# Side-chain changes in a minibinder against a Niabella PDZ domain

An exposed protein strand poses a particular chemical problem. Its backbone offers hydrogen bonds, but a partner has to line up with them while also accommodating the nonpolar and charged side chains nearby. The site considered here, on a PDZ domain-containing protein from Niabella, combines such a strand with loops of mixed polarity. The binder is a 65-residue minibinder.

Target sequence: MDSFGVQKPSLKKLAHQPAIPALTIMTGDVSNIKPVDFLGGLIKSVDGLGDRSAYGLPDENGVIVINEGKGLLEQSKLHAKDVILMADGKKIESVKELLDIYHTLKNFNSIINLSIIRGQQQMEIKLKIK

Starting binder: SPPFRVEVVLDEDGNLKEATVRVIDPERFDGLWQEISFRVNGRLYTVYARLDEDGELSAYLYRED

The two are predicted to dock like this:
């Protein structure tokens, strides 16, 4: 239970402490765009030319998946760094527009069809919303 | 009481250089995004962190302007 690999079997009692989970974030990874909790993950709107360039986008519109988390985003096979561009054929420019569509449909539909970019490839993802 | 703490390292000008998220109470995450805000040199930061049921820690650092 060290740097994970091996060792001593356990009796019922775990004598040594497992590593306490920790994660270091460097100042270069700080964002000035507030994330939104959506279906268990974190998302944000595309912000300016920097995000457009970093994600290879056709324009400065879309919703970036910061982290798919645990829940419907992850179950729908969305991944961190995916960028949502369309929902049910409608262009998505921001988190607000995505949430508006979600709230409109969540009592009627089980899926929203997303067009996304992942690693410079466009693809279709069925987002489970129930 | 928050389920994690944030430990900071400052650069030579007193600005934030690193923020380390360290879990205190895994069960209090309850599979949800939790957040802590703190100030460094007049700037407000918020860490969003989640510990999943497999023990994987995820975190995101936001700075308000």
């Amino acid at each position: 239970m060290d740097s994970f690999g091996v060792q001593k079997p356990s009796l019922k009692k775990l004598a040594h402490q497992p590593a306490i989970p920790a994660l270091t974030i460097m100042t270069g990874d700080v964002s000035n765009i507030k994330p939104v909790d959506f279906l268990g993950g974190l998302i944000k709107s595309v912000d300016g030319l920097g995000d457009r360039s970093a994600y290879g986008l056709p324009d400065e519109n879309g919703v970036i998946v910061i982290n798919e988390g645990k829940g419907l985003l992850e179950q729908s096979k969305l991944h961190a760094k995916d960028v949502i561009l369309m929902a049910d054929g409608k262009k998505i420019e921001s988190v607000k527009e995505l949430l508006d569509i979600y709230h409109t449909l969540k009592n009627f539909n089980s899926i929203i069809n997303l067009s996304i970019i992942r690693g410079q490839q466009q693809m279709e993802i069925k987002l489970k919303i129930k | 009481s928050p389920p994690f703490r944030v430990e900071v390292v400052l650069d030579e000008d007193g600005n934030l250089k690193e923020a380390t998220v360290r879990v205190i109470d895994p069960e209090r995450f309850d599979g949800l995004w939790q957040e802590i805000s703190f100030r460094v040199n007049g700037r407000l930061y918020t860490v969003y962190a989640r510990l999943d049921e497999d023990g994987e820690l995820s975190a995101y650092l936001y700075r308000e302007d």

All structures and effects here come from comparing computational predictions of the interface, and none is measured.

In the starting model, binder strand 2 pairs with the target backbone from P21 to T27. Binder strand 5 lies against target L23, I25 and the loop from V30 to P35, while binder strand 4 and nearby loops reach the region around target N67 and K70. Each trial makes one change to the parent sequence, meaning the best design up to that point.

## E18H

E18H leaves predicted binding essentially unchanged, and the parent sequence stays. Glutamate and histidine at this strand 2 position both rest against target T24 and M26, which suggests that the contact does not need a negative charge.

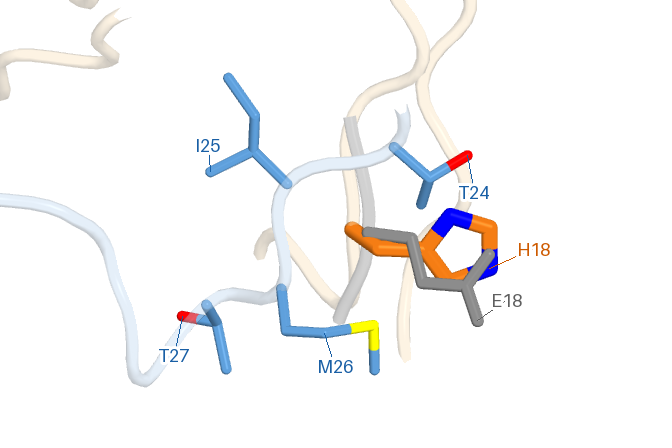
E18H with target T24, I25, M26 and T27, showing the old side chain in gray, the new one in orange and the target's residues in blue. Dashes in these pictures mark polar contacts in a single prediction; the text counts only contacts that most of the models share.

## A19E

A19E is computed to be strongly unfavorable and is dropped. Binder A19, on strand 2, hydrogen-bonds backbone to backbone with target I25, whereas the variant cannot be placed reliably on the target. Glutamate has the same backbone groups, so the likely difficulty is fitting a longer, charged side chain beside a nonpolar part of the site.

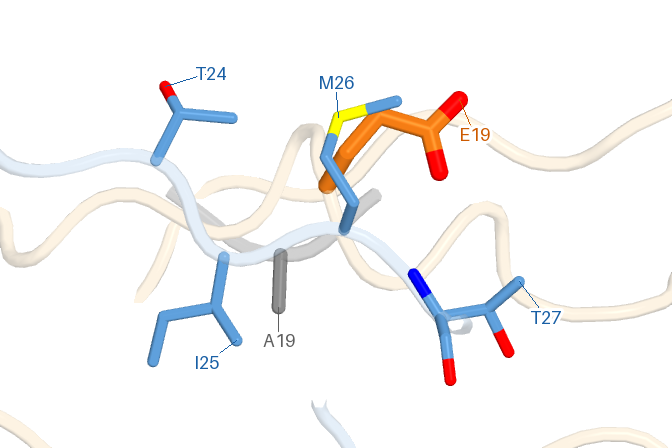
A19E laid onto the earlier design's pose, with target T24 through T27.

## R22W

The R22W variant is a poorer predicted binder than the parent sequence. Arginine at this strand 2 position leans on target A22, but with tryptophan the binding arrangement becomes uncertain. A broad, rigid ring may be harder to accommodate than a flexible chain. R22 stays.

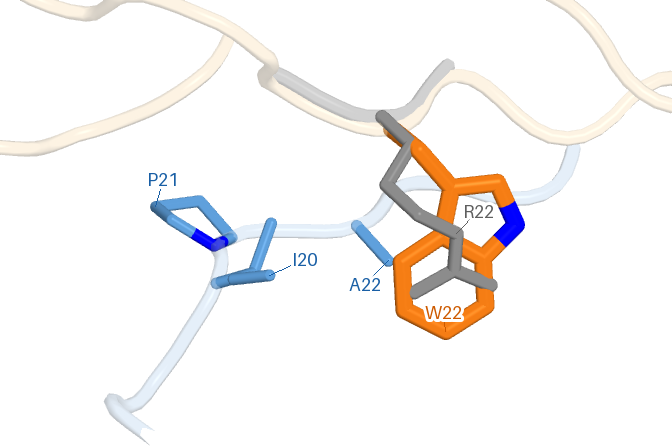
R22W with target I20, P21 and A22.

## Y60F

Y60F is computed to be highly unfavorable and is not kept. Binder Y60, on strand 5, sits against target S31, P35 and I66, and it hydrogen-bonds to target S31 and the backbone of target I33. Phenylalanine lacks only the hydroxyl, yet the model no longer settles on a complex. That polar group appears important for securing the ring against the target loop.

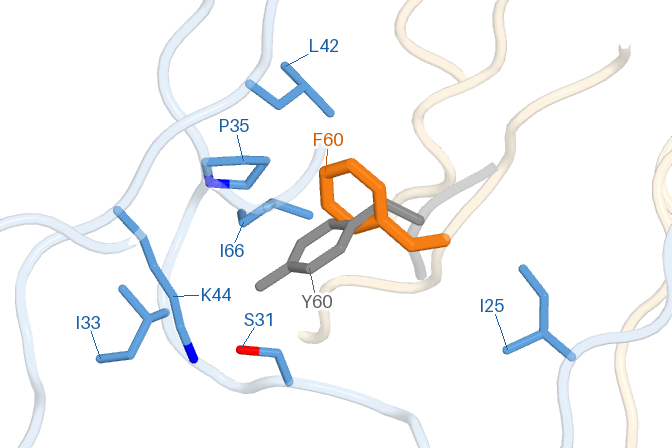
Y60F laid onto the earlier design's pose, with target residues including S31, I33, P35 and I66.

## R22G

R22G gives a much poorer predicted binder, so arginine again remains. Glycine removes the side chain that meets target A22, and no dependable placement emerges. Because glycine allows so much backbone freedom, it may also loosen the strand that pairs with the target.

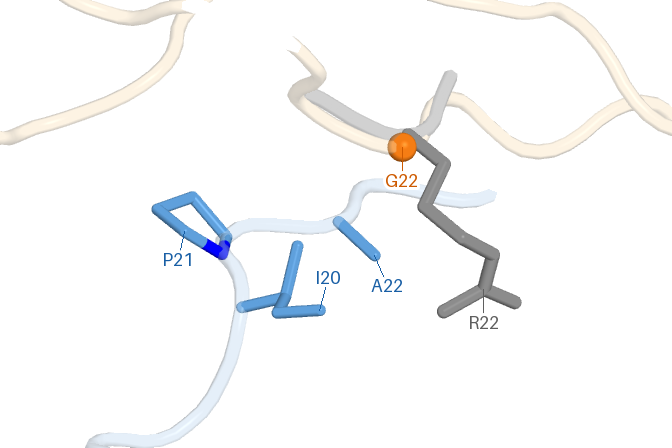
R22G laid onto the earlier design's pose, with target I20, P21 and A22.

## V23A

V23A is computed to be strongly favorable and becomes part of the parent sequence. At this end of binder strand 2, both valine and alanine touch target P21 and share a backbone hydrogen bond with it. The contacts therefore do not explain the gain. One possibility is that a smaller side chain lets the strand sit more comfortably against the rigid proline.

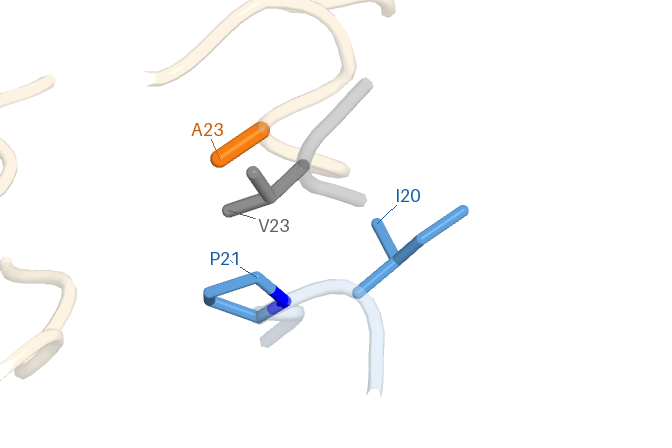
V23A with target I20 and P21.

## K17A

With K17A, predicted binding is about level with the parent sequence, which keeps its lysine. This strand 2 residue hydrogen-bonds to target T27 through the backbone, and alanine does the same. The long, positive side chain seems to add little to the interface.

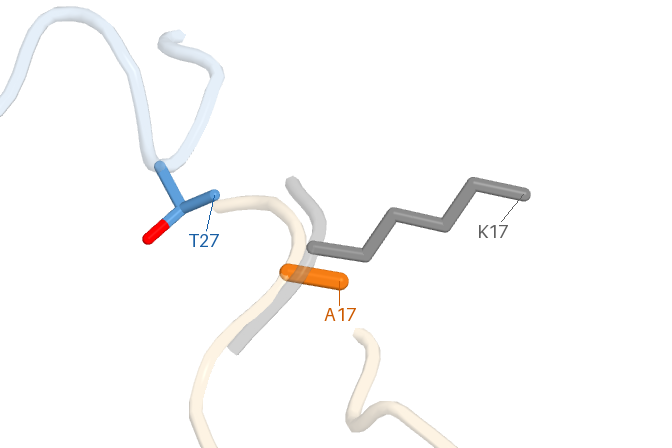
K17A with target T27.

## E18N

E18N is computed to be unfavorable and is set aside. Asparagine still meets target T24 and M26, so no lost contact accounts for the result. Charge is an unlikely cause, since histidine is tolerated. Asparagine may offer less surface to the methionine, or suit a strand less well than either glutamate or histidine.

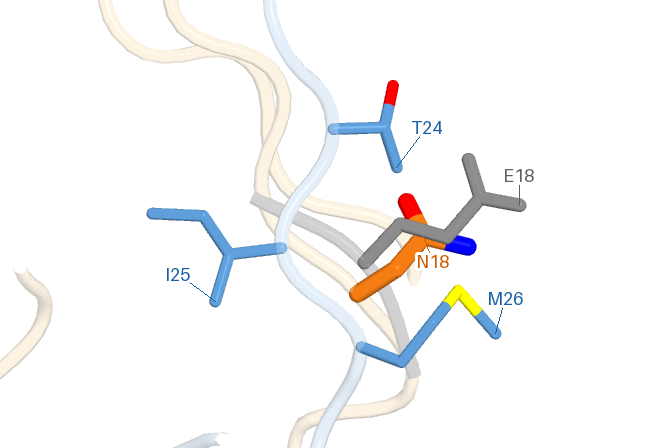
E18N with target T24, I25 and M26.

## A59S

A59S makes a far poorer predicted binder and is discarded. Binder A59, on strand 5, only grazes target L23 and I25. Serine holds no consistent contact with the target, and the binder moves to a different position. A hydroxyl may be costly beside these nonpolar side chains, which cannot hydrogen-bond to it.

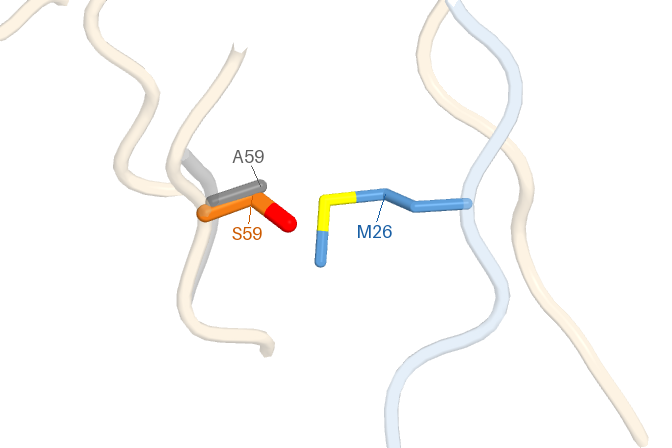
A59S with target M26, the old binder laid onto the new pose.

## V21Y

V21Y is computed to be very unfavorable, and valine stays. Binder V21 forms a backbone hydrogen bond with target L23 within the strand pairing. With tyrosine, the model cannot locate the binder with any certainty, plausibly because the large ring crowds the junction between the strands.

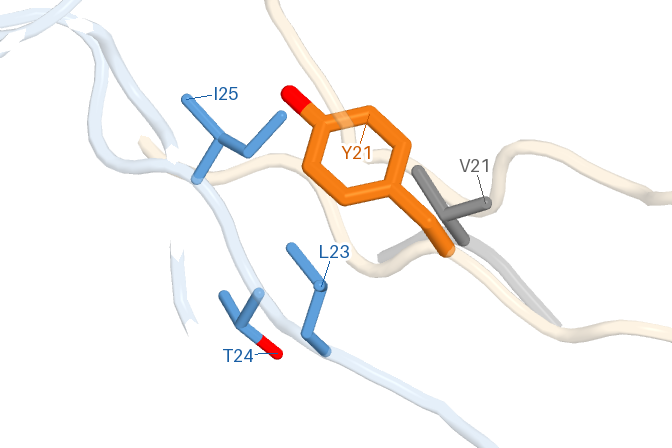
V21Y laid onto the earlier design's pose, with target L23, T24 and I25.

## W33I

W33I yields a better predicted binder and joins V23A in the parent sequence. Tryptophan in this binder loop hydrogen-bonds to the backbone of target G40 and lies against target L42 and N67. Isoleucine gives up that bond but keeps the other contacts and adds target G41 and G69.

Polar interactions also appear nearby. Binder D30 gains a backbone hydrogen bond to target K70, while binder R50 gains a hydrogen bond to target N67 and a salt bridge with target E68. The compact side chain may let this whole region settle closer, more than repaying the lost bond.

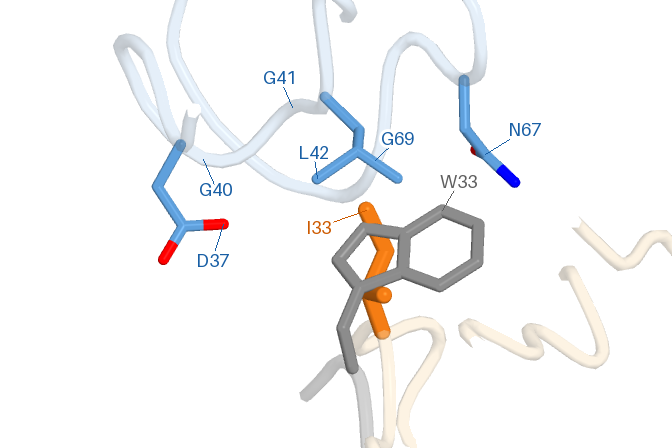
W33I with target residues including G40, G41, L42, N67 and G69.

## Y60L

Y60L is computed to be sharply unfavorable, so tyrosine is retained. In the current parent sequence, binder Y60 keeps its hydrogen bonds and also touches target K44. Leucine supplies neither ring nor hydroxyl, and its complex is poorly defined. Together with Y60F, this suggests that nonpolar bulk alone is insufficient here.

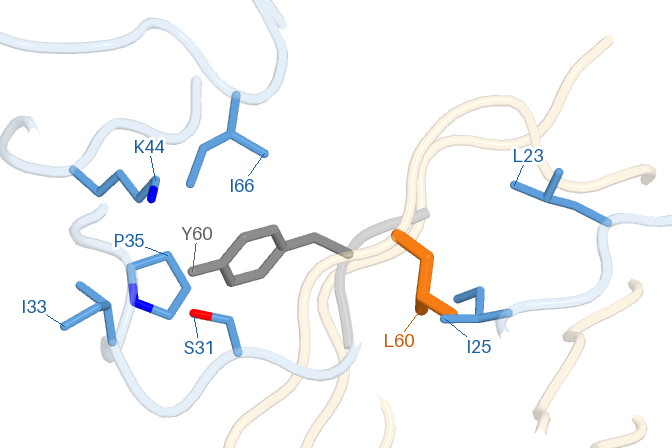
Y60L laid onto the earlier design's pose, with target residues including S31, I33, P35, K44 and I66.

## I33Y

The I33Y variant is a much poorer predicted binder and is not carried forward. Tyrosine still touches target L42 and N67 but loses G41 and G69. Also lost are the bond from binder D30 to target K70, the salt bridge from binder R50 to target E68, and the contact of binder Y48 with target L42. A new hydrogen bond between binder D65 and target N32 does not compensate. Like tryptophan, the ring seems to hinder a close fit.

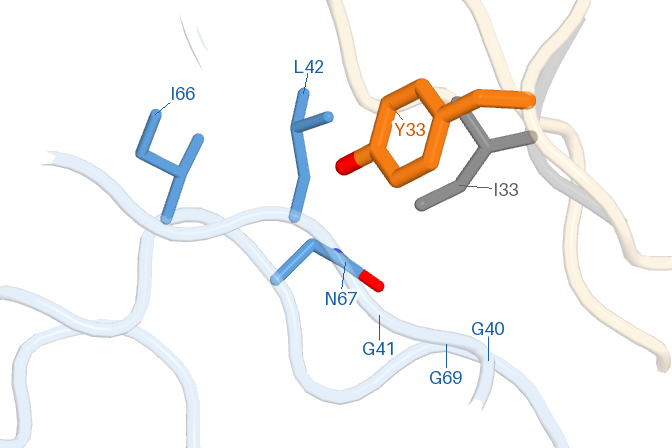
I33Y with target residues including G41, L42, N67 and G69.

## I33M

I33M, too, is computed to be strongly unfavorable, leaving isoleucine in place. Methionine retains only the contacts with target L42 and N67, and binder D30 and R50 again lose their links to target K70 and E68, respectively. Since methionine is nonpolar and similar in volume to isoleucine, the short, branched shape probably matters.

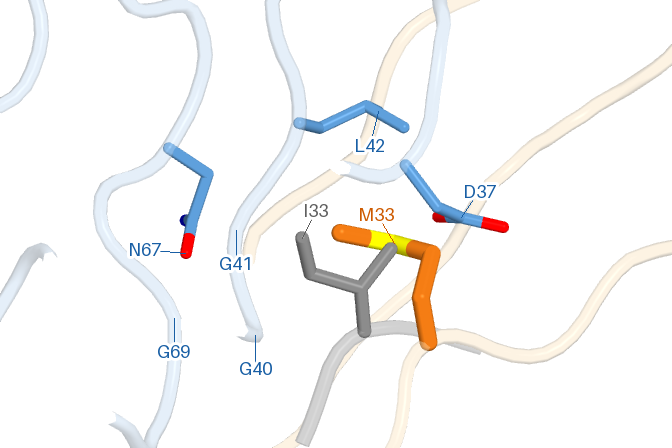
I33M with target residues including G41, L42, N67 and G69.

## L61S

L61S produces a far poorer predicted binder and is dropped. Binder L61, on strand 5, covers target I25 and V30 while its backbone hydrogen-bonds to target S31. The serine variant has no trustworthy modelled position. A small polar side chain would be expected to leave that hydrophobic patch poorly covered.

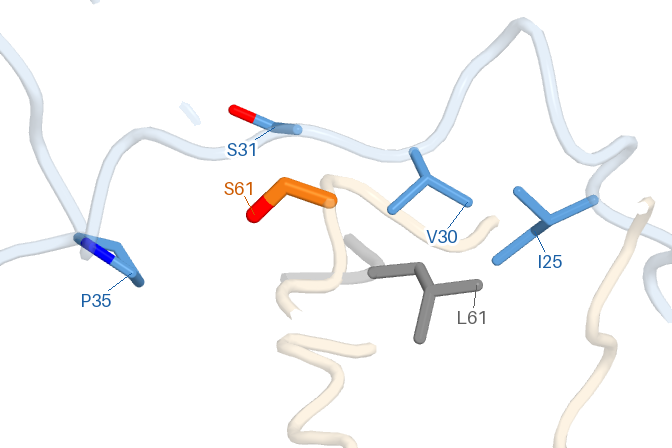
L61S laid onto the earlier design's pose, with target I25, V30, S31 and P35.

## A59G

A59G is computed to be highly unfavorable, and alanine remains. Removing the methyl group that brushes target L23 and I25 leaves the complex unresolved. With serine also faring badly, the position appears to need a small nonpolar group, perhaps as much to support the binder's strand as to touch the target.

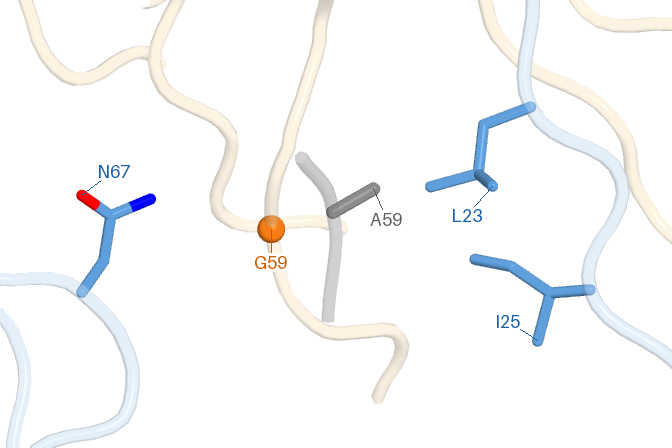
A59G laid onto the earlier design's pose, with target L23, I25 and N67.

## I24T

I24T is computed to be favorable and enters the parent sequence. Isoleucine, in the binder loop after strand 2, has no persistent contact with the target, while threonine lightly touches target I20. Binder E53 also comes near target E74, a pairing of like charges that would not normally help. These contacts hardly explain the gain, though a more polar residue may suit this peripheral position.

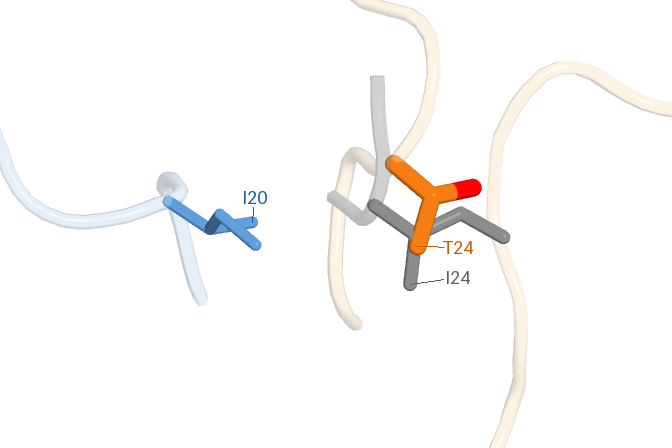
I24T with target I20.

## L32K

L32K is a much poorer predicted binder than the parent sequence and is not kept. Leucine in this binder loop rests against target K70, whose long side chain offers a nonpolar surface. With lysine, the docking becomes unreliable, possibly because positive charges are brought together.

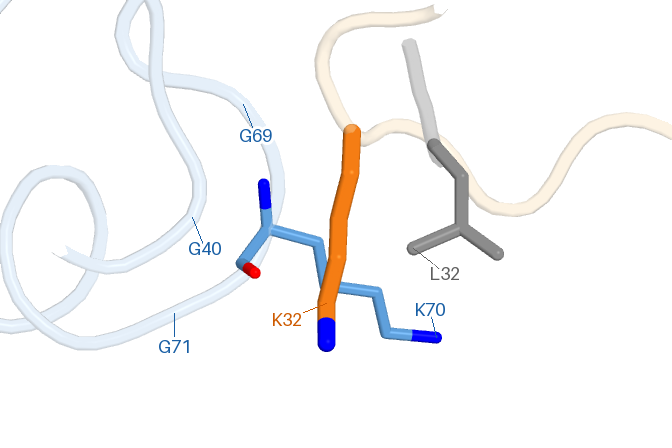
L32K laid onto the earlier design's pose, with target G40, G69, K70 and G71.

## R22V

R22V is computed to be roughly neutral, and the parent sequence stands. Arginine now only skims target I20, P21 and A22, as does valine. Read alongside R22W and R22G, this suggests that the charge is dispensable, provided the side chain supports the strand without being a bulky ring.

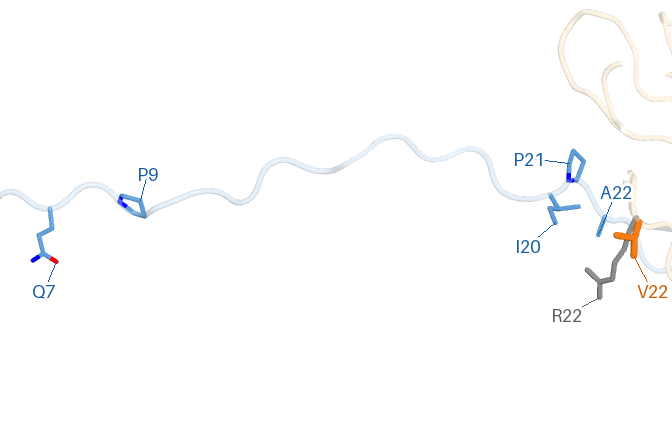
R22V with target Q7, P9, I20, P21 and A22.

## The resulting design

The best design carries V23A, I24T and W33I. It is a much better predicted binder than the starting sequence, and its interface is modelled with confidence.

Final binder: SPPFRVEVVLDEDGNLKEATVRATDPERFDGLIQEISFRVNGRLYTVYARLDEDGELSAYLYRED

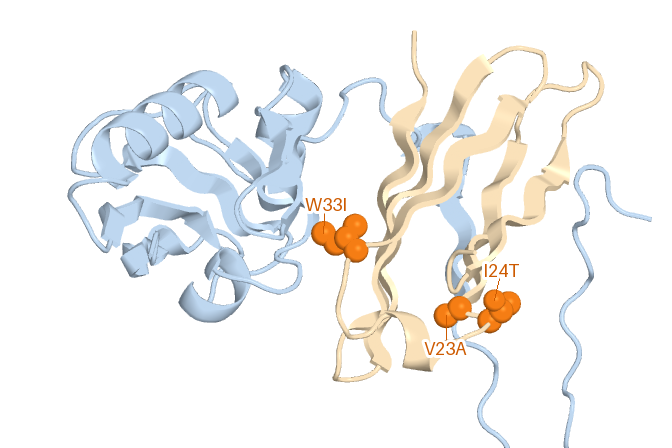
The whole final complex, with the target in pale blue, the binder in pale orange and the side chains that differ from the start as orange spheres.

## What the predictions favor against this target

Along target P21 to T27, the predictions favor backbone pairing with compact side chains: alanine at binder 19, valine at 21 and alanine at 23. Glutamate at 19 and tyrosine at 21 are to be avoided. Binder 17 accepts lysine or alanine, 18 accepts glutamate or histidine in preference to asparagine, and 22 accepts arginine or valine in preference to tryptophan or glycine. Just past the strand, threonine is preferred to isoleucine at binder 24.

On binder strand 5, the nonpolar patch of target L23, I25 and V30 favors alanine at 59 and leucine at 61, with serine disfavored at both and glycine at 59. Binder 60 calls for tyrosine, whose hydroxyl can bond to the target loop at S31 and I33.

Near target G41, L42 and N67 to K70, the predictions favor a compact, branched isoleucine at binder 33 over aromatic rings or methionine. That choice comes with polar links from binder D30 and R50 to the target. Beside target K70, binder 32 is best left as leucine, avoiding another positive charge.